Substitutions in a minibinder and their effects at the interface

The starting design is a 63-residue minibinder that rests its first and third helices against a mostly helical surface of its target, a carboxymuconolactone decarboxylase-like domain-containing protein from Sulfurimonadaceae.

Target sequence: MCLLNIVDENNAMGAVQITYREIKSVFGVIPTGFKLWSIEPDMLQHHWEDVKQSLSQDAEMQKFNAIMRYLISEIEGCDYCVGFNSGLLINVFGMTQEELFNMAREPQSAPLSDIQKAHLLFALKVVNEPKNINSSDVDKLRALNMSDQEIFQLAHKSAKLAMTDMLLTAFKVQD

Starting binder: MSRREGRRWRRFVRKFTRFRRRGGGAADVDEFIRNNDLTTDQKFFSINAKTYFEIVEKEEAEQ

This is the structural model for those sequences.
């Protein structure tokens, strides 16, 4: 289900077909969430490249990313995204539903290192309160030995996740 | 996204949880997919989980 006319797997041609074949070779299917980007073939390819890069990360980083995606999905109200990410946190990363509920209200309760919690809280603040980011927020990350490039990369990643959830919600992307 | 969609996901997640409790690991995910009538996105979830299980299992074996 989607409010826009997406490219169905069976009708894909050119760049979309090539990208869909790659996605399918990795996941065995074309996830519903990718199909929205098929309307713009270059965006589909860029979106897929981002996902491919994340798949090679170690277990610690994948846990951090899943927690960040989950909390952003709660902020954005993307029920599909909440369901997917909470499922991973429970079944793959060993969290309980009570821990997820507590973490959604109190992100500092996340089962992460103190350094990763600082990263998480900044990333969430970028999404929740971009107007309230100030020099104190940035200087805290610098004190943790983050470069300005790394700080921007973190902020950019959180904003991109929020954008993804917003678009999936806006265009009623679901199965 | 409707609250109904969220309930469908929670129902699937409970099924996956039972698979895990019965000892389901990375090597068992393809059979789980074949033996259950899963939607496209439920298959995607299962393969994503398989990839992560492989990473964790490899890291644990190296200790």
């Amino acid at each position: 289900m989607c409010l826009l006319n997406i490219v169905d797997e069976n009708n894909a041609m050119g760049a979309v077909q090539i990208t869909y074949r790659e996605i399918k070779s990795v996941f065995g299917v074309i996830p519903t969430g990718f199909k929205l980007w098929s309307i713009e073939p270059d965006m589909l390819q860029h979106h897929w490249e981002d996902v491919k890069q994340s798949l090679s990360q170690d277990a610690e980083m994948q846990k951090f990313n899943a927690i960040m995606r989950y909390l952003i999905s709660e902020i954005e109200g993307c029920d599909y995204c909440v369901g997917f990410n909470s499922g991973l946190l429970i079944n793959v990363f060993g969290m309980t539903q009570e821990e997820l509920f507590n973490m959604a209200r109190e992100p500092q309760s996340a089962p992460l290192s103190d350094i990763q919690k600082a990263h998480l809280l900044f990333a969430l603040k970028v999404v929740n309160e971009p107007k309230n980011i100030n020099s104190s927020d940035v200087d805290k990350l610098r004190a943790l030995n983050m470069s300005d490039q790394e700080i921007f990369q973190l902020a950019h990643k959180s904003a991109k996740l929020a954008m993804t959830d917003m678009l999936l919600t806006a265009f009623k992307v679901q199965d | 996204m409707s609250r109904r969609e969220g309930r469908r996901w929670r129902r699937f997640v409970r099924k996956f949880t039972r698979f895990r409790r019965r000892g389901g690991g990375a090597a068992d995910v393809d059979e789980f997919i074949r033996n259950n009538d899963l939607t496209t996105d439920q298959k995607f979830f299962s393969i994503n989980a398989k990839t992560y299980f492989e990473i964790v299992e490899k890291e644990e074996a190296e200790q």

The binder's third helix runs from target Val29 and Phe27, across Phe84 and Leu88, to Val92 and Ala59, while its first helix hydrogen bonds to target Asn91. All structures here are predictions, and each outcome is calculated from the modelled interface rather than measured. Every mutant is made from, and compared with, the best design so far, called the reference.

What happens with Lys43Leu, where the binder's lysine lies against target Val29? The substitution is computed to be unfavorable. No reliable pose emerges, so contacts cannot explain why.

Binder Arg20 hydrogen bonds to the backbone of target Asn91, so how does Arg20Ser fare? It is computed to be unfavorable, and the binder's placement becomes uncertain. Serine is probably too short to reach that backbone.

Wait

Substitutions in a minibinder and their effects at the interface continue below with each mutant's structure.

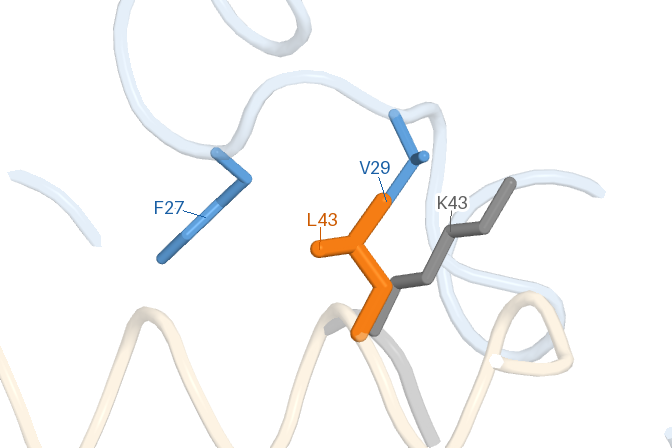
Lys43Leu beside target Phe27 and Val29, with the old side chain gray, the new one orange and target residues blue. The close-ups each come from a single predicted structure, whose polar contacts are dashed; a bond that most other predictions lack is treated as absent in the text.



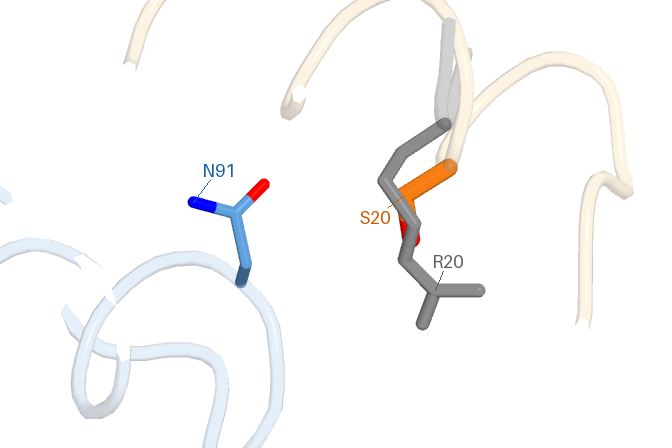
Arg20Ser beside target Asn91.

Binder Tyr52 touches target Ala59, Gln62, Val92 and Phe93. What does Tyr52Asp do? The effect is computed to be neutral, and the starting design remains the reference. Aspartate keeps only Val92, but binder Arg20, Thr40 and Glu59 gain contacts with target Asn91, Asp175 and Ala59, respectively, which may offset the loss.

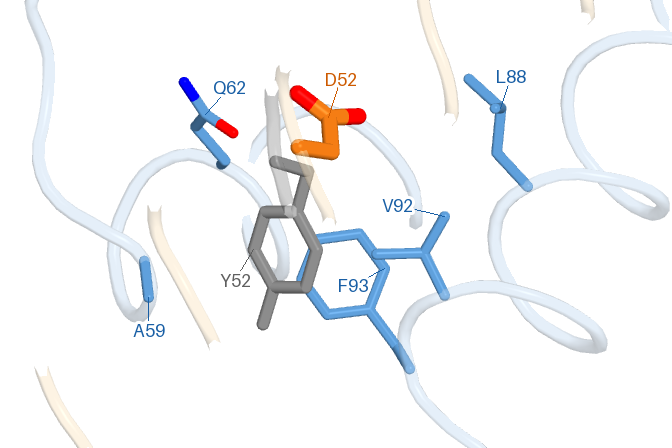
Tyr52Asp among target Ala59, Gln62, Leu88, Val92 and Phe93.

And if the same tyrosine gives way to an aliphatic side chain, in Tyr52Leu? This is computed to be strongly favorable, and the mutant becomes the reference. Leucine meets target Gln62, Leu88 and Val92, while binder Arg20 and Glu59 add packing against target Asn91 and Ala59. A compact nonpolar group seems to suit this largely hydrophobic patch better than a ring or a charge.

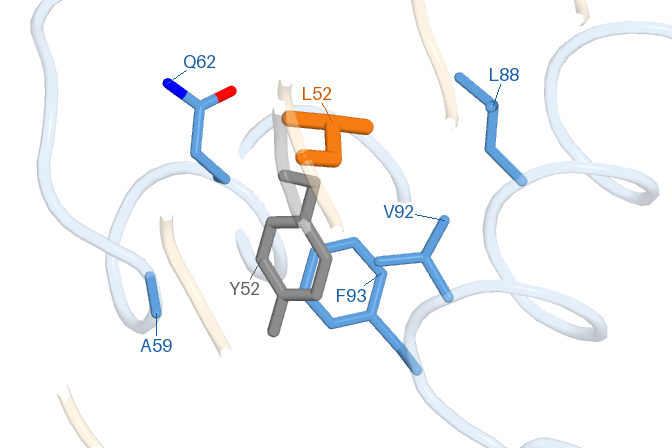
Tyr52Leu among target Ala59, Gln62, Leu88, Val92 and Phe93.

Next door, binder Phe53 leans on target Val92. What follows from Phe53Leu? The change is computed to be favorable, so Leu53 joins Leu52 in the reference. Leucine still touches Val92, and binder Trp9 loses contact with target Tyr80. The smaller side chain may fit more easily, though the contacts show no clear cause.

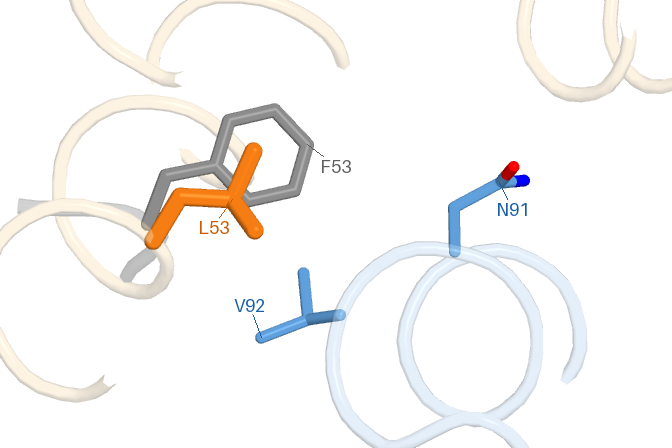
Phe53Leu near target Asn91 and Val92.

Binder Phe45 lies over target Phe84, Gly87 and Leu88. How much does one added hydroxyl matter, in Phe45Tyr? It is computed to be strongly unfavorable. The binder adopts a different pose, in which the tyrosine has no consistent partner. The ring probably sits so close to the target helix at Gly87, which lacks a side chain, that there is no room for more.

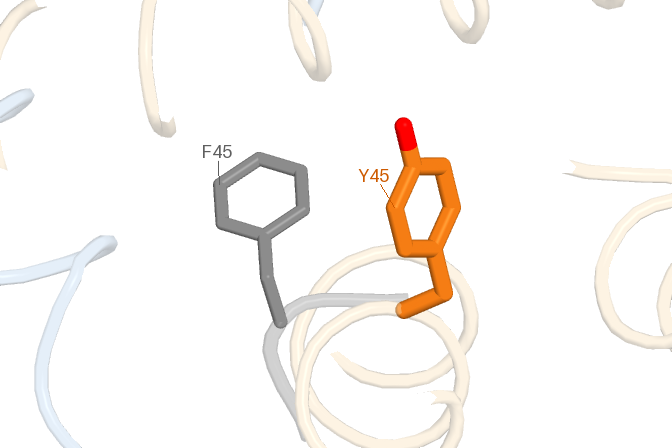
Phe45Tyr, with the reference binder overlaid on the mutant's pose.

Binder Leu52 contacts target Gln62, Leu88 and Val92. What about a nonpolar ring there, Leu52Phe? The result is computed to be unfavorable. Phenylalanine touches the same residues, suggesting that the difference lies in how its shape fits them.

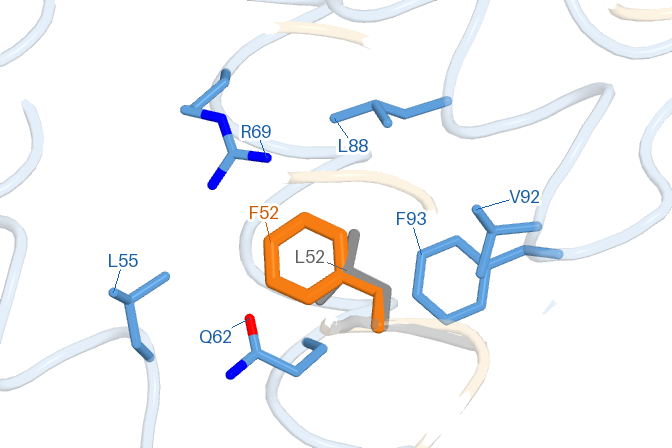
Leu52Phe with nearby target residues, including Gln62, Leu88 and Val92.

With Leu53 now present, how does Leu52Tyr compare at that same patch? Restoring tyrosine is computed to be unfavorable, and leucine stays. The target partners are again Gln62, Leu88 and Val92. Since both rings trail leucine, aromatic bulk is a likelier cause than the hydroxyl.

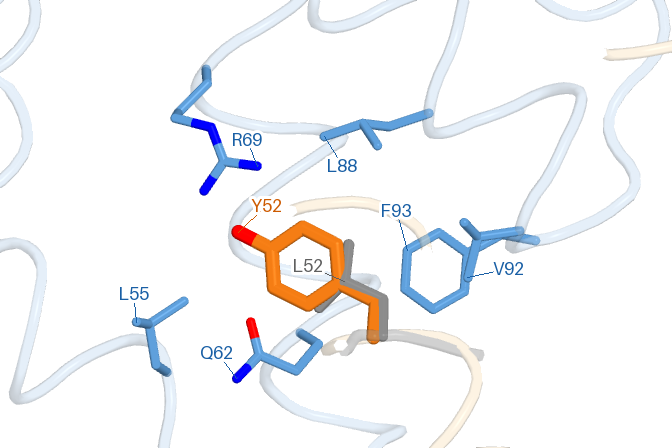
Leu52Tyr with nearby target residues, including Gln62, Leu88 and Val92.

In the first helix, binder Glu5 rests against target Gln174. Does removing its charge with Glu5Gln matter? The mutant is computed to be about level with the reference and is not kept. Glutamine hydrogen bonds to the backbone of target Asp175, and a like-charge approach between binder Glu59 and target Asp58 disappears. A bond to the possibly mobile end of the target chain may be worth little.

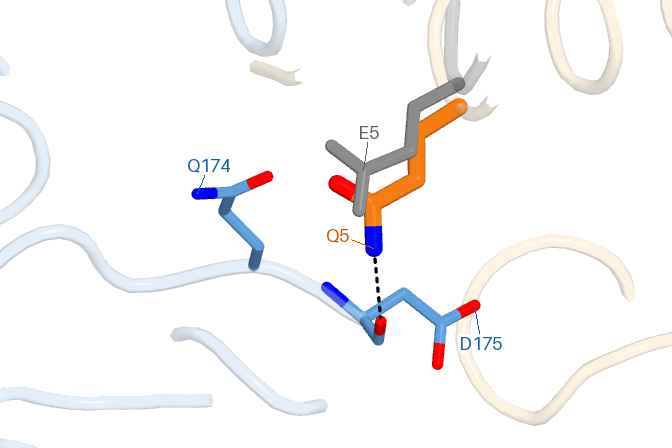
Glu5Gln beside target Gln174 and Asp175.

Binder Phe44 nestles among target Phe27, Pro31 and Phe84. What does Phe44Ile bring? It is computed to be unfavorable. Isoleucine trades Phe27 for target Val29, and hydrogen bonds vanish between binder Asp41 and target Thr32 and between binder Thr39 and target Asp175. The ring may both fill this aromatic site and hold its polar neighbors in position.

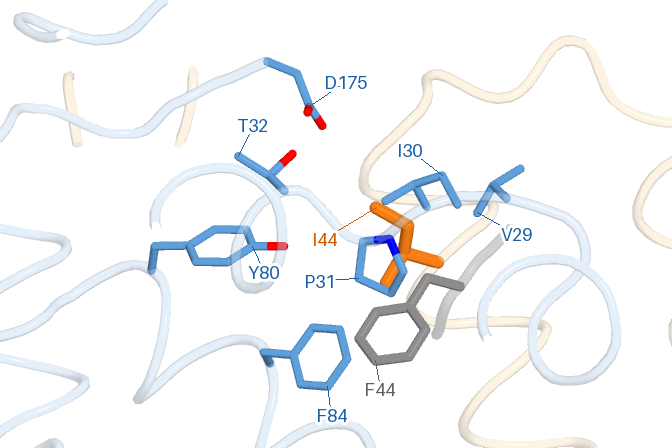
Phe44Ile with target residues including Val29, Pro31, Thr32 and Phe84.

Binder Leu53 sits on target Val92, so what should we expect of Leu53Met? This substitution is computed to be strongly unfavorable. The binder cannot be placed with confidence, leaving no contacts to inspect. Perhaps flexible methionine supports the packing less well than either leucine or phenylalanine.

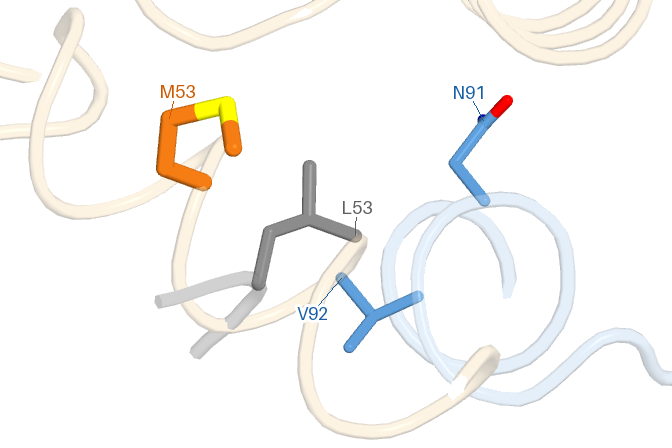
Leu53Met overlaid on the reference pose, near target Asn91 and Val92.

What if binder Phe45, over target Phe84, Gly87 and Leu88, takes a larger ring through Phe45Trp? The outcome is computed to be strongly unfavorable, with no dependable pose. Together with the tyrosine result, this suggests a site that phenylalanine already fills.

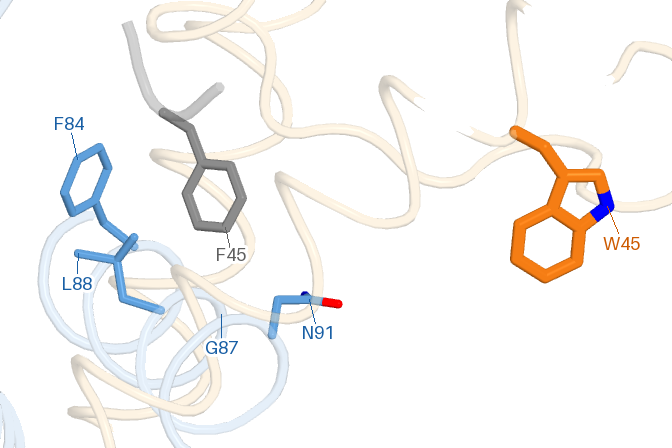
Phe45Trp overlaid on the reference pose, near target Phe84, Gly87, Leu88 and Asn91.

Binder Asn48 touches target Phe84. How does the much larger side chain of Asn48Tyr fare? It is computed to be favorable and enters the reference alongside both leucines. Tyrosine reaches target Phe27, Leu55 and Leu88 as well as Phe84. Binder Phe44 picks up target Phe34 and binder Leu52 picks up target Phe93, although binder Trp9 leaves Phe84. The ring probably fills hydrophobic space that the small, polar asparagine leaves open.

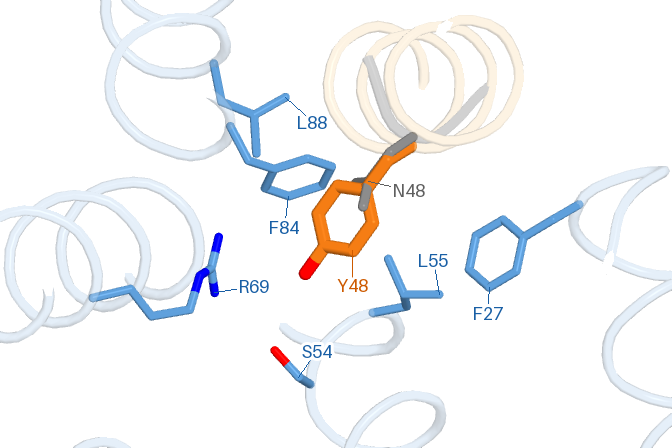
Asn48Tyr with target residues including Phe27, Leu55, Phe84 and Leu88.

Binder Phe44 now contacts target Phe27, Pro31, Phe34 and Phe84. Does Phe44Ile behave differently with Tyr48 nearby? Again it is computed to be unfavorable. Isoleucine reaches only target Val29 and Pro31, and the same hydrogen bonds from binder Thr39 and Asp41 are lost. Apparently the ring at 48 cannot stand in for the ring at 44.

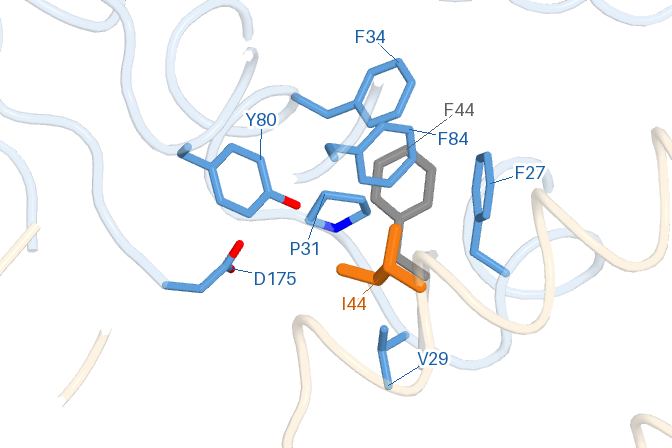
Phe44Ile with target residues including Phe27, Val29, Pro31, Phe34 and Phe84.

In this reference, binder Glu5 only grazes target Gln174 and Asp175. What comes of Glu5His? The change is computed to be neutral and is set aside. Histidine brushes those residues and target Tyr80, probably too lightly to matter.

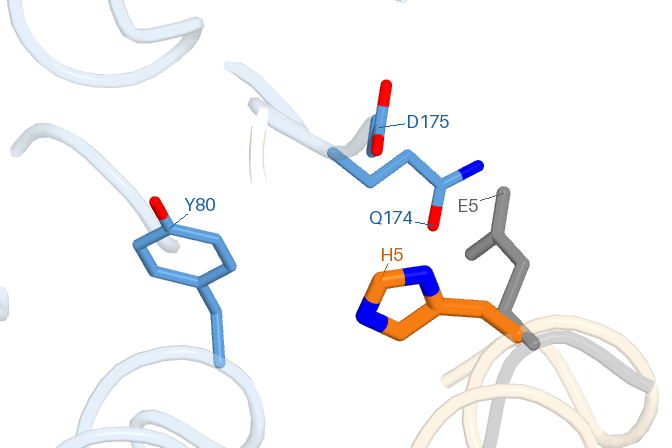
Glu5His near target Tyr80, Gln174 and Asp175.

What about reversing that glutamate's charge next to target Asp175, with Glu5Lys? This too is computed to make little difference, so glutamate stays. Lysine hydrogen bonds to the backbone of Asp175, but as with glutamine, the bond seems to add little.

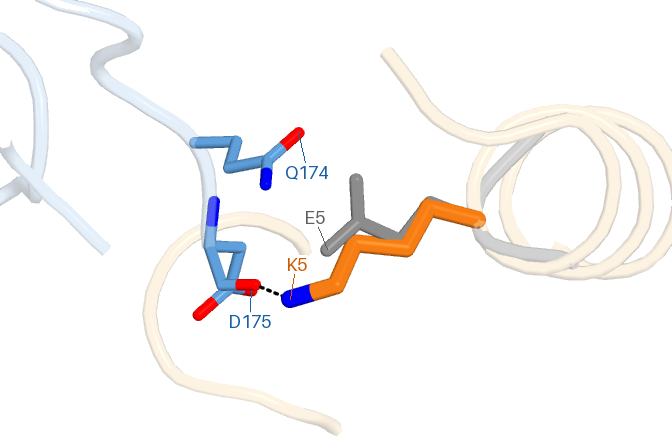
Glu5Lys near target Gln174 and Asp175.

From a binder loop, Thr39 hydrogen bonds to target Asp175. How does Thr39His turn out? It is computed to be neutral and is not carried forward. Histidine makes only glancing contact with Asp175, so that hydrogen bond alone appears dispensable.

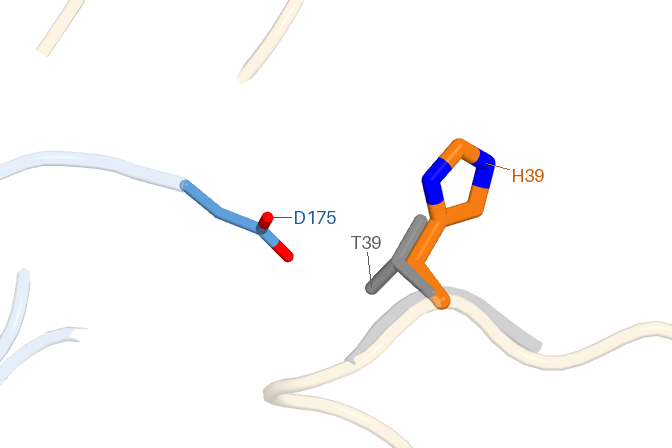
Thr39His beside target Asp175.

Binder Thr40 lies against target Val29. Does making it more hydrophobic, with Thr40Ile, change anything? The mutant is computed to be about equal to the reference, which stands. Isoleucine touches the same valine, and either branched side chain presumably serves.

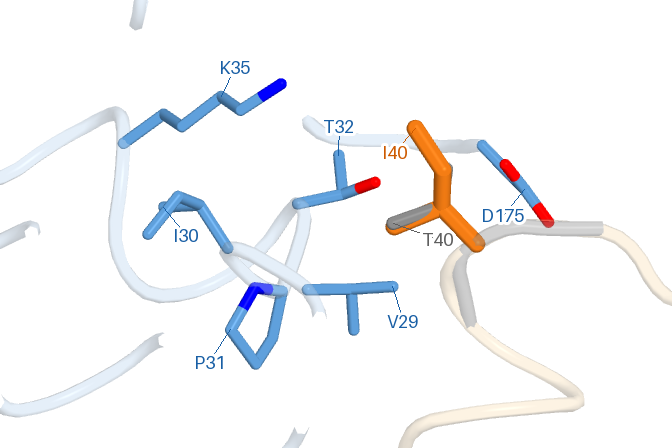
Thr40Ile with target residues including Val29, Ile30, Pro31 and Thr32.

The best design of the series is Asn48Tyr + Tyr52Leu + Phe53Leu. It is computed to be strongly favorable relative to the start, and its interface is predicted with confidence.

Final binder: MSRREGRRWRRFVRKFTRFRRRGGGAADVDEFIRNNDLTTDQKFFSIYAKTLLEIVEKEEAEQ

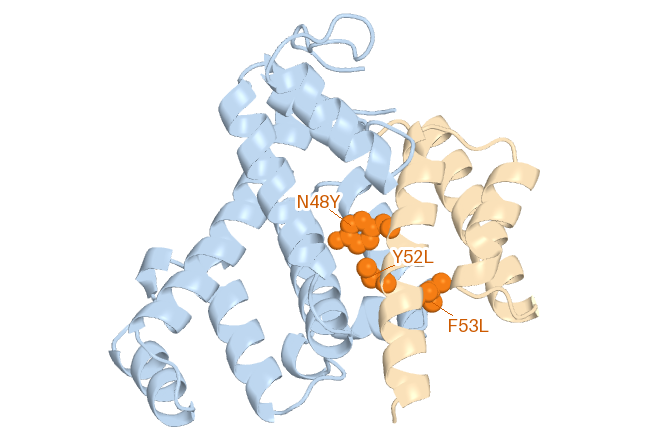
The final complex, with the target pale blue, the binder pale orange and binder Tyr48, Leu52 and Leu53 as orange spheres.

What, then, does this target want? The predictions favor a third helix whose largely hydrophobic side chains are sized to each site. That means rings at binder positions 44, 45 and 48: phenylalanine against target Phe27 and Pro31, phenylalanine over target Gly87, and tyrosine spanning target Phe27, Leu55, Phe84 and Leu88. At binder positions 52 and 53, around target Val92, it means leucine. The predictions also favor keeping binder Lys43 against target Val29 and binder Arg20 within reach of target Asn91. Binder Asp41 bonds to target Thr32 in the best design, though no mutant tests it alone, while binder positions 5, 39 and 40 tolerate the substitutions tried. The changes to avoid, by these predictions, are enlarging Phe45, replacing Phe44 with isoleucine, placing a ring or an aspartate instead of leucine at 52, and putting methionine at 53.